The target is thioredoxin from the Terrabacteria group.

Target sequence: MIKHTTNLNEFNELIKEGTVLVDFFASWCGPCKMIGPVLEEIDANKETTASIVKVDVDQAREIAMQYRIQVIPTLILFKNGSAVKKESGFMNKSRLLDFIEK

Starting nanobody, numbered sequentially along the chain: EVQLVESGGGLVQAGGSLRLSCAASGRTSSIDEMGWFRQAPGKERTFVARIKMNSDSTYYADSVKGRFTISRDNAKNTVYLQMNSLKPEDTAIYYCAALEDLGGLSYRVYWGQGTQVTVSS

Structure prediction before any mutation:
């Protein structure tokens, strides 16, 4: 199940263990939300074991500032609380699965 | 670089009107969309309205439909928010935002410093 958060403490708990893919988005930007349906498909079909977290940068200013999010969408992959990959812009499903897995 | 400067906020009686302006300056040629958000005391920032800078496409939050109108003047790189039939619930700091199109379905977000709107009952 895809989780949403706007609170920095909750965010830190969500990313602290395991593999977590975080999608930084802006709800008012239609084109930059196109990755959302791809994430929903991946989650619905259980195509990854990674947890998926979505952060609306306009509502979660503290989180966005901490990770210096200036471009949307931005994806960050966390492993046990550490950011290990970061990429901005749209990804189709195949590329997104590669980003999560390798 | 883009800078956004809001103006037009103030104190108004319920039922009254205000017009907010947001002037964009700097490298504005790639701005794709501009819009307004608001943040009431103790609450999260919420969407109010947005407009595509190269078309007539506008979008509004349900809470303001029929009362607020967003418009643009591309010659001045300015967007306006006409706020009619104001309610105490509209009291907030109103922020202007802009999306710069970077290509590849990537956008940079810019924010203004905000302008206070206070609606007294």
């Amino acid at each position: 199940m895809i989780k949403h958060t706007t609170n920095l403490n909750e965010f830190n708990e969500l990313i602290k263990e395991g593999t977590v893919l975080v999608d930084f988005f802006a709800s008012w930007c239609g084109p930059c939300k196109m990755i959302g349906p791809v994430l929903e498909e991946i989650d619905a079909n259980k195509e990854t074991t990674a947890s998926i977290v979505k952060v609306d940068v306009d509502q979660a200013r503290e989180i966005a500032m901490q990770y210096r999010i200036q471009v949307i969408p931005t994806l960050i992959l966390f492993k046990n609380g550490s950011a290990v990959k970061k990429e901005s812009g749209f990804m189709n499903k195949s590329r997104l699965l590669d980003f999560i897995e390798k | 670089e883009v800078q956004l400067v809001e103006s037009g906020g103030g104190l108004v009686q319920a039922g009254g009107s205000l017009r907010l302006s947001c002037a964009a300056s700097g490298r504005t040629s790639s701005i794709d969309e501009m819009g307004w958000f608001r943040q009431a005391p103790g609450k999260e920032r919420t969407f109010v309205a947005r407009i595509k800078m190269n078309s007539d496409s506008t979008y509004y939050a349900d809470s303001v439909k029929g009362r607020f109108t967003i418009s643009r003047d591309n010659a001045k790189n300015t967007v306006y928010l006409q706020m009619n039939s104001l309610k105490p619930e509209d009291t907030a700091i109103y922020y202007c935002a802009a999306l710069e199109d970077l290509g590849g379905l990537s956008y940079r977000v810019y924010w203004g410093q905000g302008t206070q709107v206070t609606v007294s009952s």

Nothing here is measured in the lab: all structures and all changes in binding are computed predictions.

## Position 99

What does methionine in place of the binder's Leu99, together with glycine in place of Ser106, do to binding?

Prediction: Affinity is far lower than for the starting design, which remains the incumbent, our best design so far. Both positions lie in the CDR3 loop. Leu99 rests against the target's Trp28 and Cys29, while Ser106 grazes its Val71, Ile72, Ser88 and Gly89. The variant cannot be placed reliably on the target. Both swaps add flexibility, which may loosen the loop, but their effects cannot be separated.

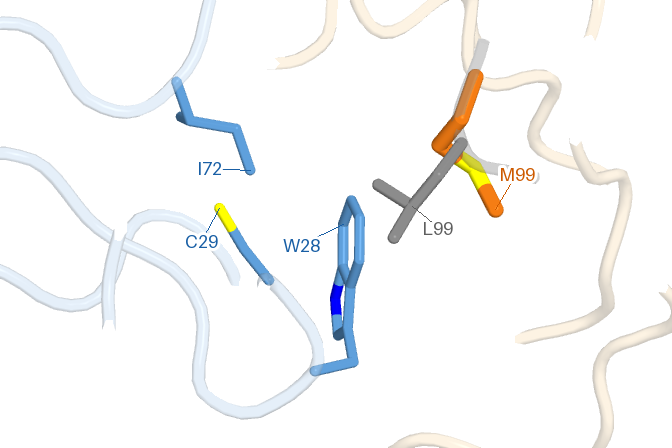
Methionine (orange) in place of Leu99 (gray), with target Trp28, Cys29 and Ile72 in blue. Here and below, any dashes link polar atoms that lie close in one sampled model; some don't hold up in repeat predictions, and the text doesn't count them.

## An isomer at 99

How does isoleucine in place of the binder's Leu99 fare on its own?

Prediction: Affinity is lower, and the incumbent stays. No trustworthy bound structure emerges. Isoleucine is as large and oily as leucine but branches closer to the backbone, so the fit against target Trp28 and Cys29 probably depends on shape as well as hydrophobicity.

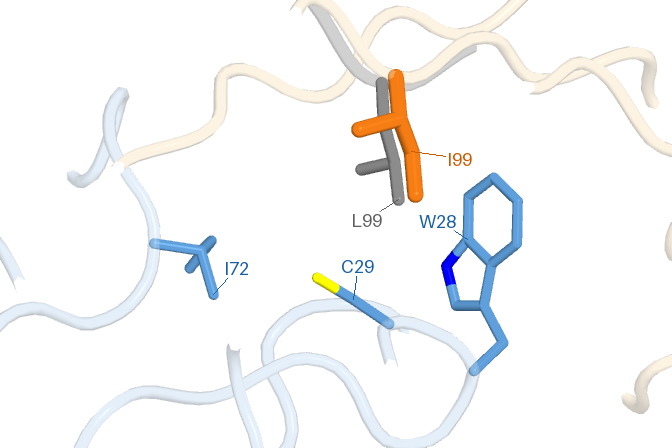
Isoleucine in place of Leu99, beside target Trp28, Cys29 and Ile72.

## Proline in CDR2

What happens with proline in place of the binder's Asp56?

Prediction: Affinity is about the same, so the swap is not kept. Neither residue makes lasting contact with the target, which may explain why this CDR2 position tolerates a lost charge and a stiffer backbone. Elsewhere, binder Arg45 settles against target Arg61, with no evident benefit.

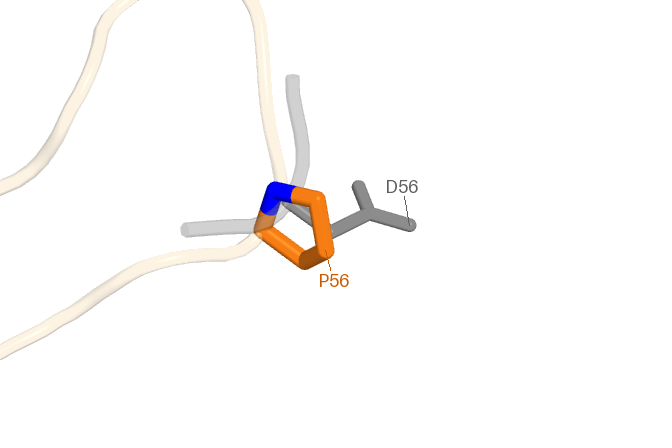
Proline in place of Asp56, with no target residue near enough to draw.

## Arginines in CDR2

Does the binder change with arginine in place of both Lys52 and Asn54?

Prediction: Affinity is essentially unchanged, and the incumbent holds. Arginine can form salt bridges and hydrogen bonds, but it needs a partner within reach. Neither position engages the target steadily, before or after the swaps.

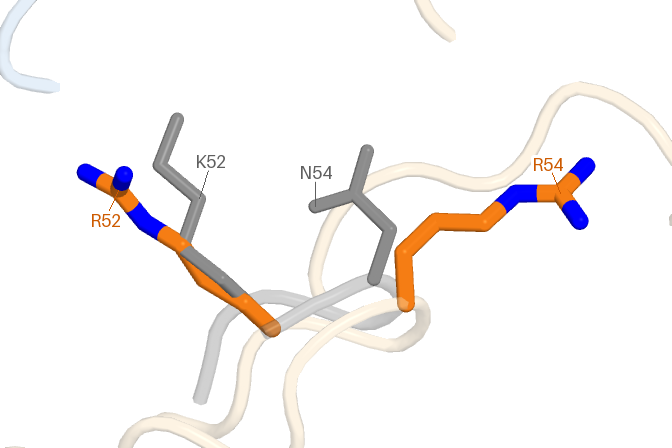
Arginine in place of Lys52 and Asn54, with the target too distant to appear.

## Asparagine and tyrosine in CDR3

What comes of asparagine in place of the binder's Leu99 and tyrosine in place of Ser106?

Prediction: Affinity is much lower, and both swaps are dropped. With no dependable model of the complex, any reason is an inference. Asparagine puts a polar amide where leucine meets target Trp28 and Cys29, and tyrosine may be too bulky for serine's place near target Ile72 and Gly89. Either could be responsible.

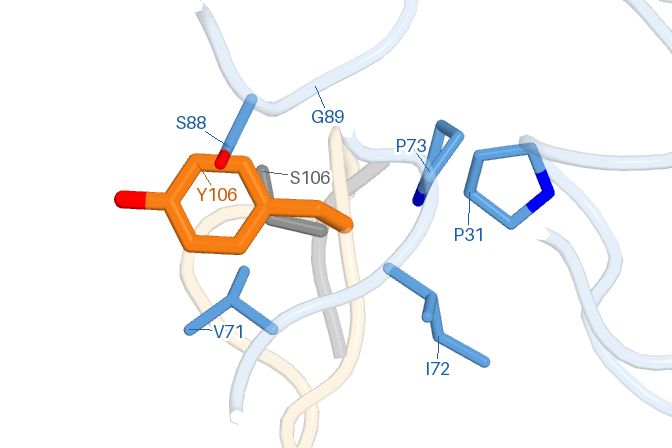
Tyrosine in place of Ser106, among target Pro31, Val71, Ile72, Pro73, Ser88 and Gly89.

## Positions 35 and 102

How does the binder respond to isoleucine in place of Gly35, in CDR1, and phenylalanine in place of Leu102, in CDR3?

Prediction: This variant has far lower affinity than the incumbent and is set aside. Gly35 just brushes target Trp28, and Leu102 leans on target Val71. Both swaps add bulk, and no convincing bound arrangement is found. Crowding is a plausible cause, though it could arise at either site.

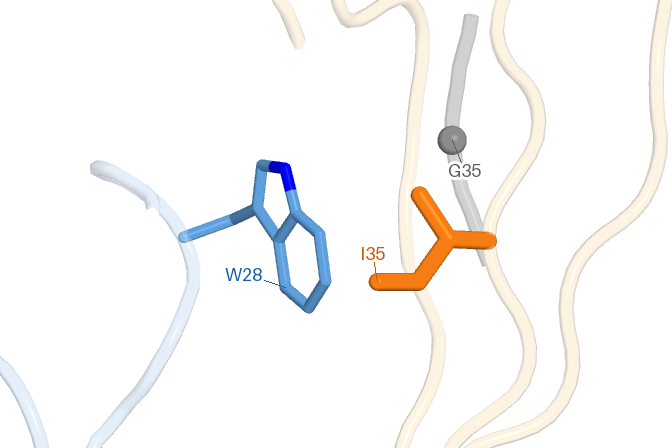
Isoleucine in place of Gly35, next to target Trp28.

## Positions 50 and 99

What about asparagine in place of the binder's Arg50, combined with isoleucine in place of Leu99?

Prediction: Affinity is far lower, so the incumbent stands. Arg50, in CDR2, lies against target Trp28 and hydrogen-bonds to its backbone, and Leu99 touches the same tryptophan. The variant's own contacts are uncertain. Isoleucine alone costs less than this pair, suggesting that asparagine adds to the damage, perhaps because it lacks arginine's reach.

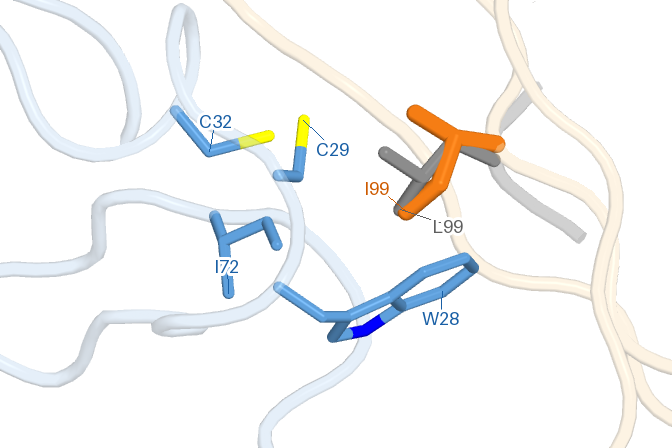
Isoleucine in place of Leu99, with target Trp28, Cys29, Cys32 and Ile72.

## Proline in CDR1

What is the effect of proline in place of the binder's Gly35?

Prediction: Affinity is much lower, and glycine stays. The model cannot settle on how this variant binds. Proline adds a ring close to target Trp28, restricts the backbone and removes a backbone hydrogen-bond donor. Along with the earlier isoleucine variant, this suggests that the position needs glycine's small size or its freedom.

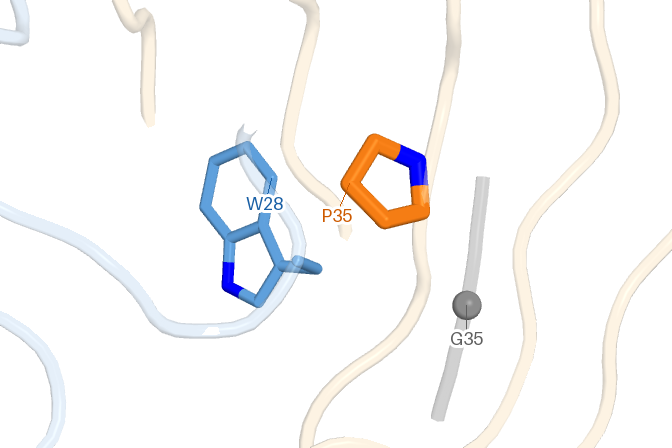
Proline in place of Gly35, beside target Trp28.

## An amide at 106

Does asparagine in place of the binder's Ser106 make a difference?

Prediction: Affinity is lower, and the swap is discarded. Serine lightly touches the target loops carrying Val71, Ile72, Ser88 and Gly89, while the variant has no reliable placement. Asparagine is also polar but larger, so space here may be tight.

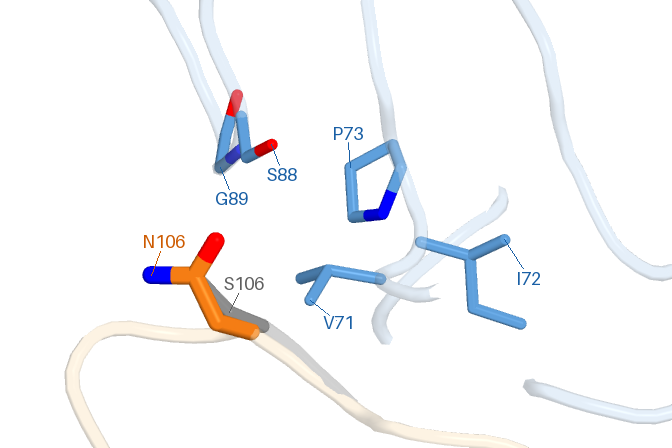
Asparagine in place of Ser106, near target Val71, Ile72, Pro73, Ser88 and Gly89.

## Two CDR3 leucines

What follows from tryptophan in place of the binder's Leu99 and isoleucine in place of Leu105?

Prediction: Affinity comes out far lower, leaving the incumbent in place. Leu99 sits against target Trp28 and Cys29, and Leu105 against target Met34 and Phe90. Both replacements are hydrophobic, yet no credible complex results. Tryptophan may overfill its site, although the altered branching at 105 could also matter.

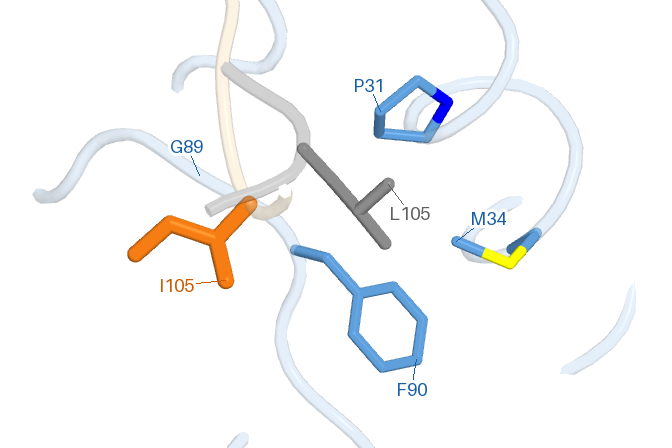
Isoleucine in place of Leu105, with target Pro31, Met34, Gly89 and Phe90.

## Leucine at 50

How does leucine in place of the binder's Arg50 compare?

Prediction: Affinity is far lower, so arginine is retained. Where this variant would sit is unclear. Leucine offers a greasy surface to target Trp28, but its side chain cannot replace arginine's hydrogen bond to that residue's backbone. Considering the asparagine variant too, this position may need both length and a hydrogen-bond donor.

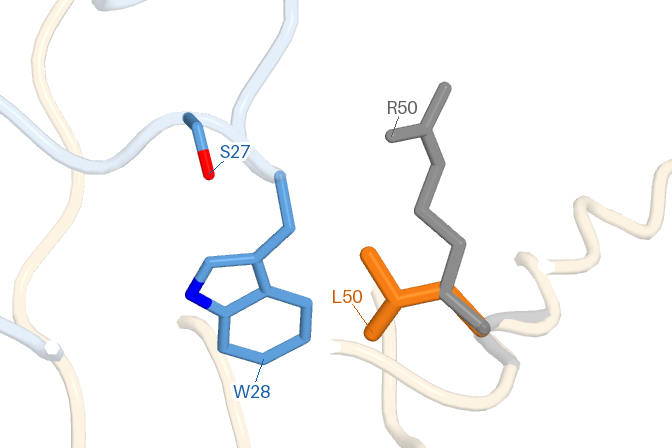
Leucine in place of Arg50, with the variant laid onto the earlier design's pose near target Ser27 and Trp28.

## Positions 106 and 108

What happens with alanine in place of the binder's Ser106 and methionine in place of Arg108?

Prediction: Affinity is higher, and this variant becomes the incumbent. Ala106 still touches the target only lightly, now at Pro31, Val71, Ile72, Pro73 and Gly89. Met108 rests against target Gln70 and Val71, which arginine only skims.

The surrounding interface shifts too. Binder Leu105 gains a backbone-to-backbone hydrogen bond with target Phe90, and binder Glu44 and Arg45 meet target Gln59 and Arg61, respectively. Binder Leu99, Leu105 and Tyr107 lose their respective packing with target Cys29, Met34 and Cys32. A small nonpolar residue may suit the largely nonpolar surroundings of 106, but neither swap can take the credit alone.

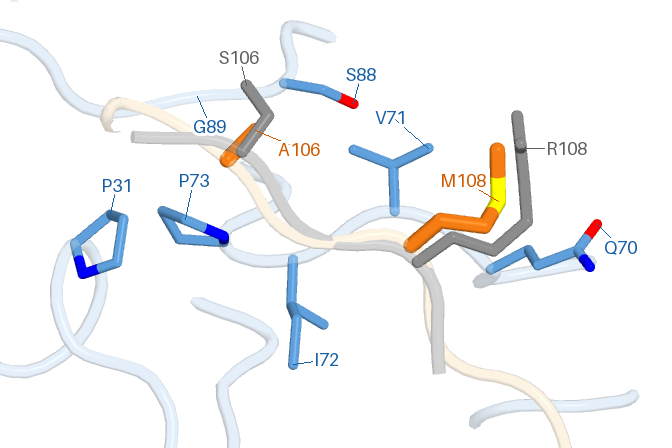
Alanine in place of Ser106 and methionine in place of Arg108, with target Pro31, Gln70, Val71, Ile72, Pro73, Ser88 and Gly89.

## An aromatic in CDR1

What does tyrosine in place of the binder's Glu33 do?

Prediction: Affinity is lower than the new incumbent's, and the swap is not kept. Tyrosine presses against target Trp28, which glutamate hardly reaches, but binder Glu44 and Arg45 lose their packing with target Gln59 and Arg61. The larger ring may nudge the binder, gaining one contact at the expense of others.

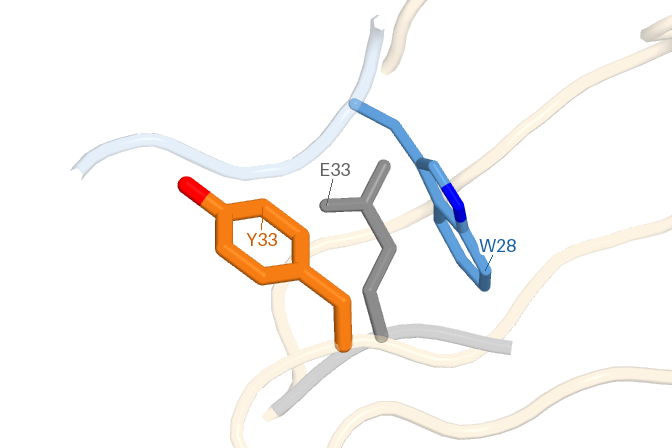
Tyrosine in place of Glu33, next to target Trp28.

## A charge at 104

How does the binder take to lysine in place of Gly104?

Prediction: Affinity stays about level, and the incumbent is unchanged. In this part of CDR3, glycine grazes target Pro31, whereas lysine grazes target Gly89 and Phe90. Binder Leu105 picks up contact with target Pro31 as binder Tyr107 loses its packing with target Cys29, and these shifts may cancel.

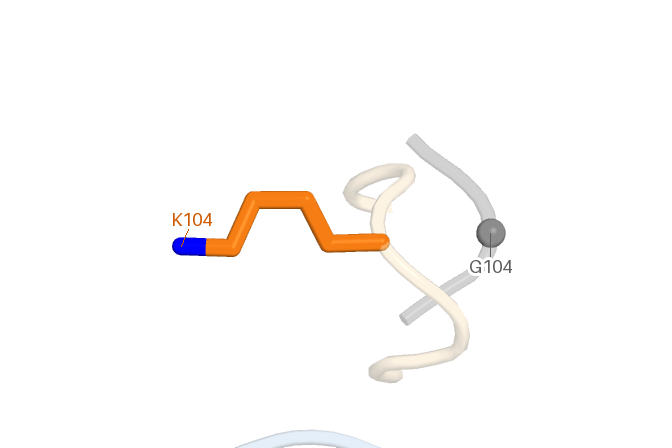
Lysine in place of Gly104, with the old binder laid onto the new pose and no target residue close enough to show.

## Isoleucine at 107

What comes of isoleucine in place of the binder's Tyr107?

Prediction: Affinity is higher, making this the new incumbent. Isoleucine keeps this CDR3 position's contact with target Pro31 and its backbone hydrogen bond with target Ile72, while giving up packing against target Cys29.

In the binder's framework, Gln39 gains a hydrogen bond to target Arg61, and Arg45 forms both a salt bridge and a backbone hydrogen bond with target Asp58. Binder Arg50 and Ala97 no longer lie against target Trp28, nor binder Trp111 against target Asp58. The smaller side chain may let the nanobody settle at an angle that favors the new polar contacts.

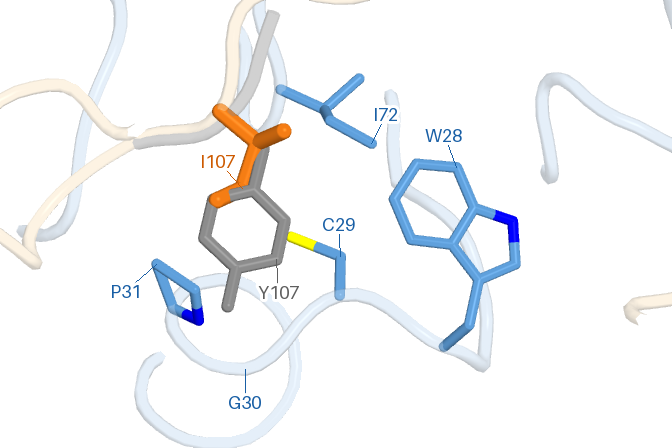
Isoleucine in place of Tyr107, among target Trp28, Cys29, Gly30, Pro31 and Ile72.

## Positions 56 and 108

What about proline in place of the binder's Asp56, along with arginine in place of Met108?

Prediction: The pair gives higher affinity, and both swaps join the incumbent. Position 56 still has no stable contact with the target. The restored Arg108 lies against target Val71 without methionine's packing on target Gln70, and binder Ile107 gains contact with target Cys29.

These small changes do not clearly explain the gain. Proline alone is neutral in the starting design, which hints at a role for arginine, but neither swap is tested separately in this background.

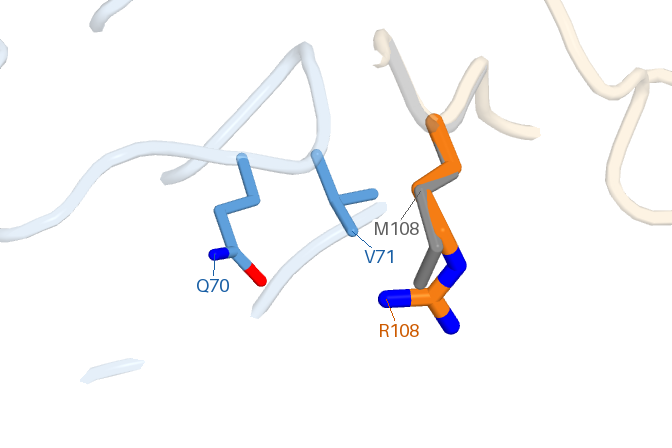
Arginine in place of Met108, beside target Gln70 and Val71.

## Positions 99 and 105

How does the binder fare with glycine in place of Leu99 and isoleucine in place of Leu105?

Prediction: Affinity is lower, so both leucines stay. Gly99 loses the contact with target Trp28. Ile105 keeps the backbone hydrogen bond to target Phe90 but no longer nestles against it. The hydrogen bond from binder Gln39 to target Arg61 disappears, as does the salt bridge from binder Arg45 to target Asp58.

Binder Phe37 gains contact with target Asp58, and binder Arg50 returns to target Trp28 but nears the like charge of target Lys33. Losing the leucines' packing may unsettle the wider interface, with each swap's share unknown.

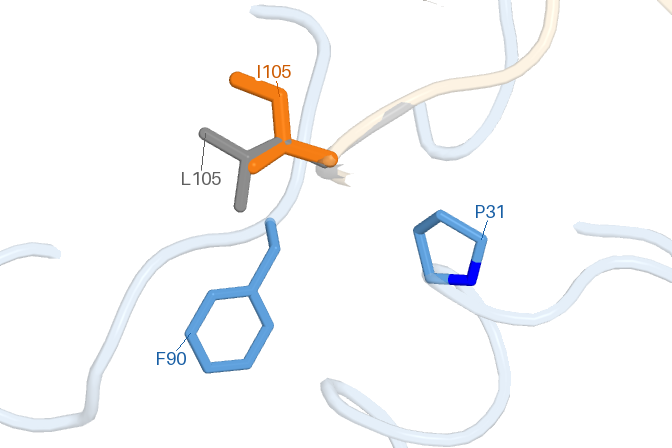
Isoleucine in place of Leu105, with target Pro31 and Phe90.

## Proline in CDR3

What is the effect of proline in place of the binder's Ala106?

Prediction: Affinity is far lower, and alanine stays. Alanine lightly touches target Pro31, Val71, Ile72, Pro73 and Gly89, while the proline variant yields no dependable complex. Its neighbors, binder Leu105 and Ile107, both make backbone hydrogen bonds to the target in the incumbent, and proline may bend that stretch out of register.

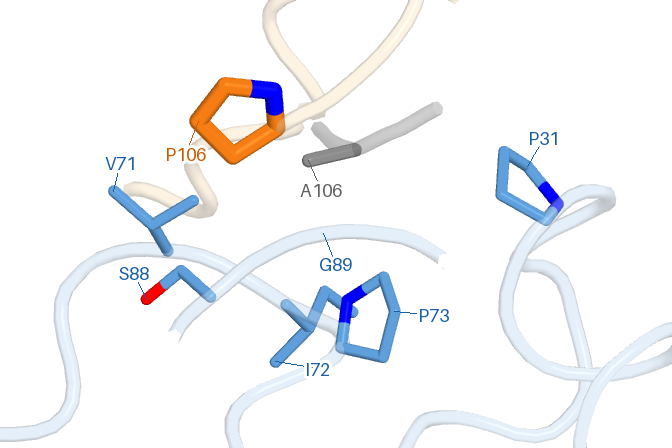
Proline in place of Ala106, among target Pro31, Val71, Ile72, Pro73, Ser88 and Gly89.

## The resulting design

The best design overall has proline in place of Asp56, alanine in place of Ser106 and isoleucine in place of Tyr107, with position 108 back to its original arginine. Its predicted affinity is far higher than the starting nanobody's, and its interface is modelled with moderate confidence.

Final sequence: EVQLVESGGGLVQAGGSLRLSCAASGRTSSIDEMGWFRQAPGKERTFVARIKMNSPSTYYADSVKGRFTISRDNAKNTVYLQMNSLKPEDTAIYYCAALEDLGGLAIRVYWGQGTQVTVSS

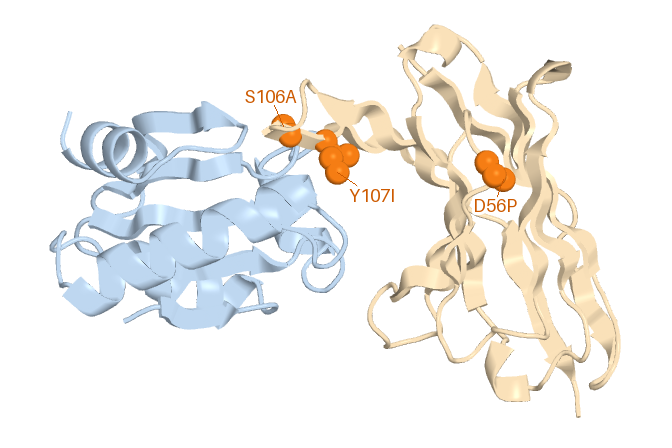
The whole final complex, with the target in pale blue, the binder in pale orange and side chains that differ from the start as orange spheres.

## What this target wants

The predictions favor hydrophobic residues of the right shape around target Trp28, Cys29 and Pro31, supplied by binder Phe37, Leu99, Ile107 and Val109. Every variant that replaces Leu99 has lower predicted affinity, and isoleucine is preferred to tyrosine at 107. Binder Leu102 and Arg108 cover target Val71, while Leu105 covers target Phe90.

They also favor a CDR3 backbone that hydrogen-bonds from positions 105, 107 and 109 to target Phe90, Ile72 and Gln70, with a small residue such as alanine at 106. The framework adds polar contacts, pairing binder Gln39 with target Arg61 and binder Arg45 with target Asp58.

On the binder, the predictions argue for keeping Gly35 and Arg50, and for avoiding tyrosine at 33 and bulk or proline at 106. The positively charged swaps at 52, 54 and 104, where there is little or no contact, bring no predicted gain.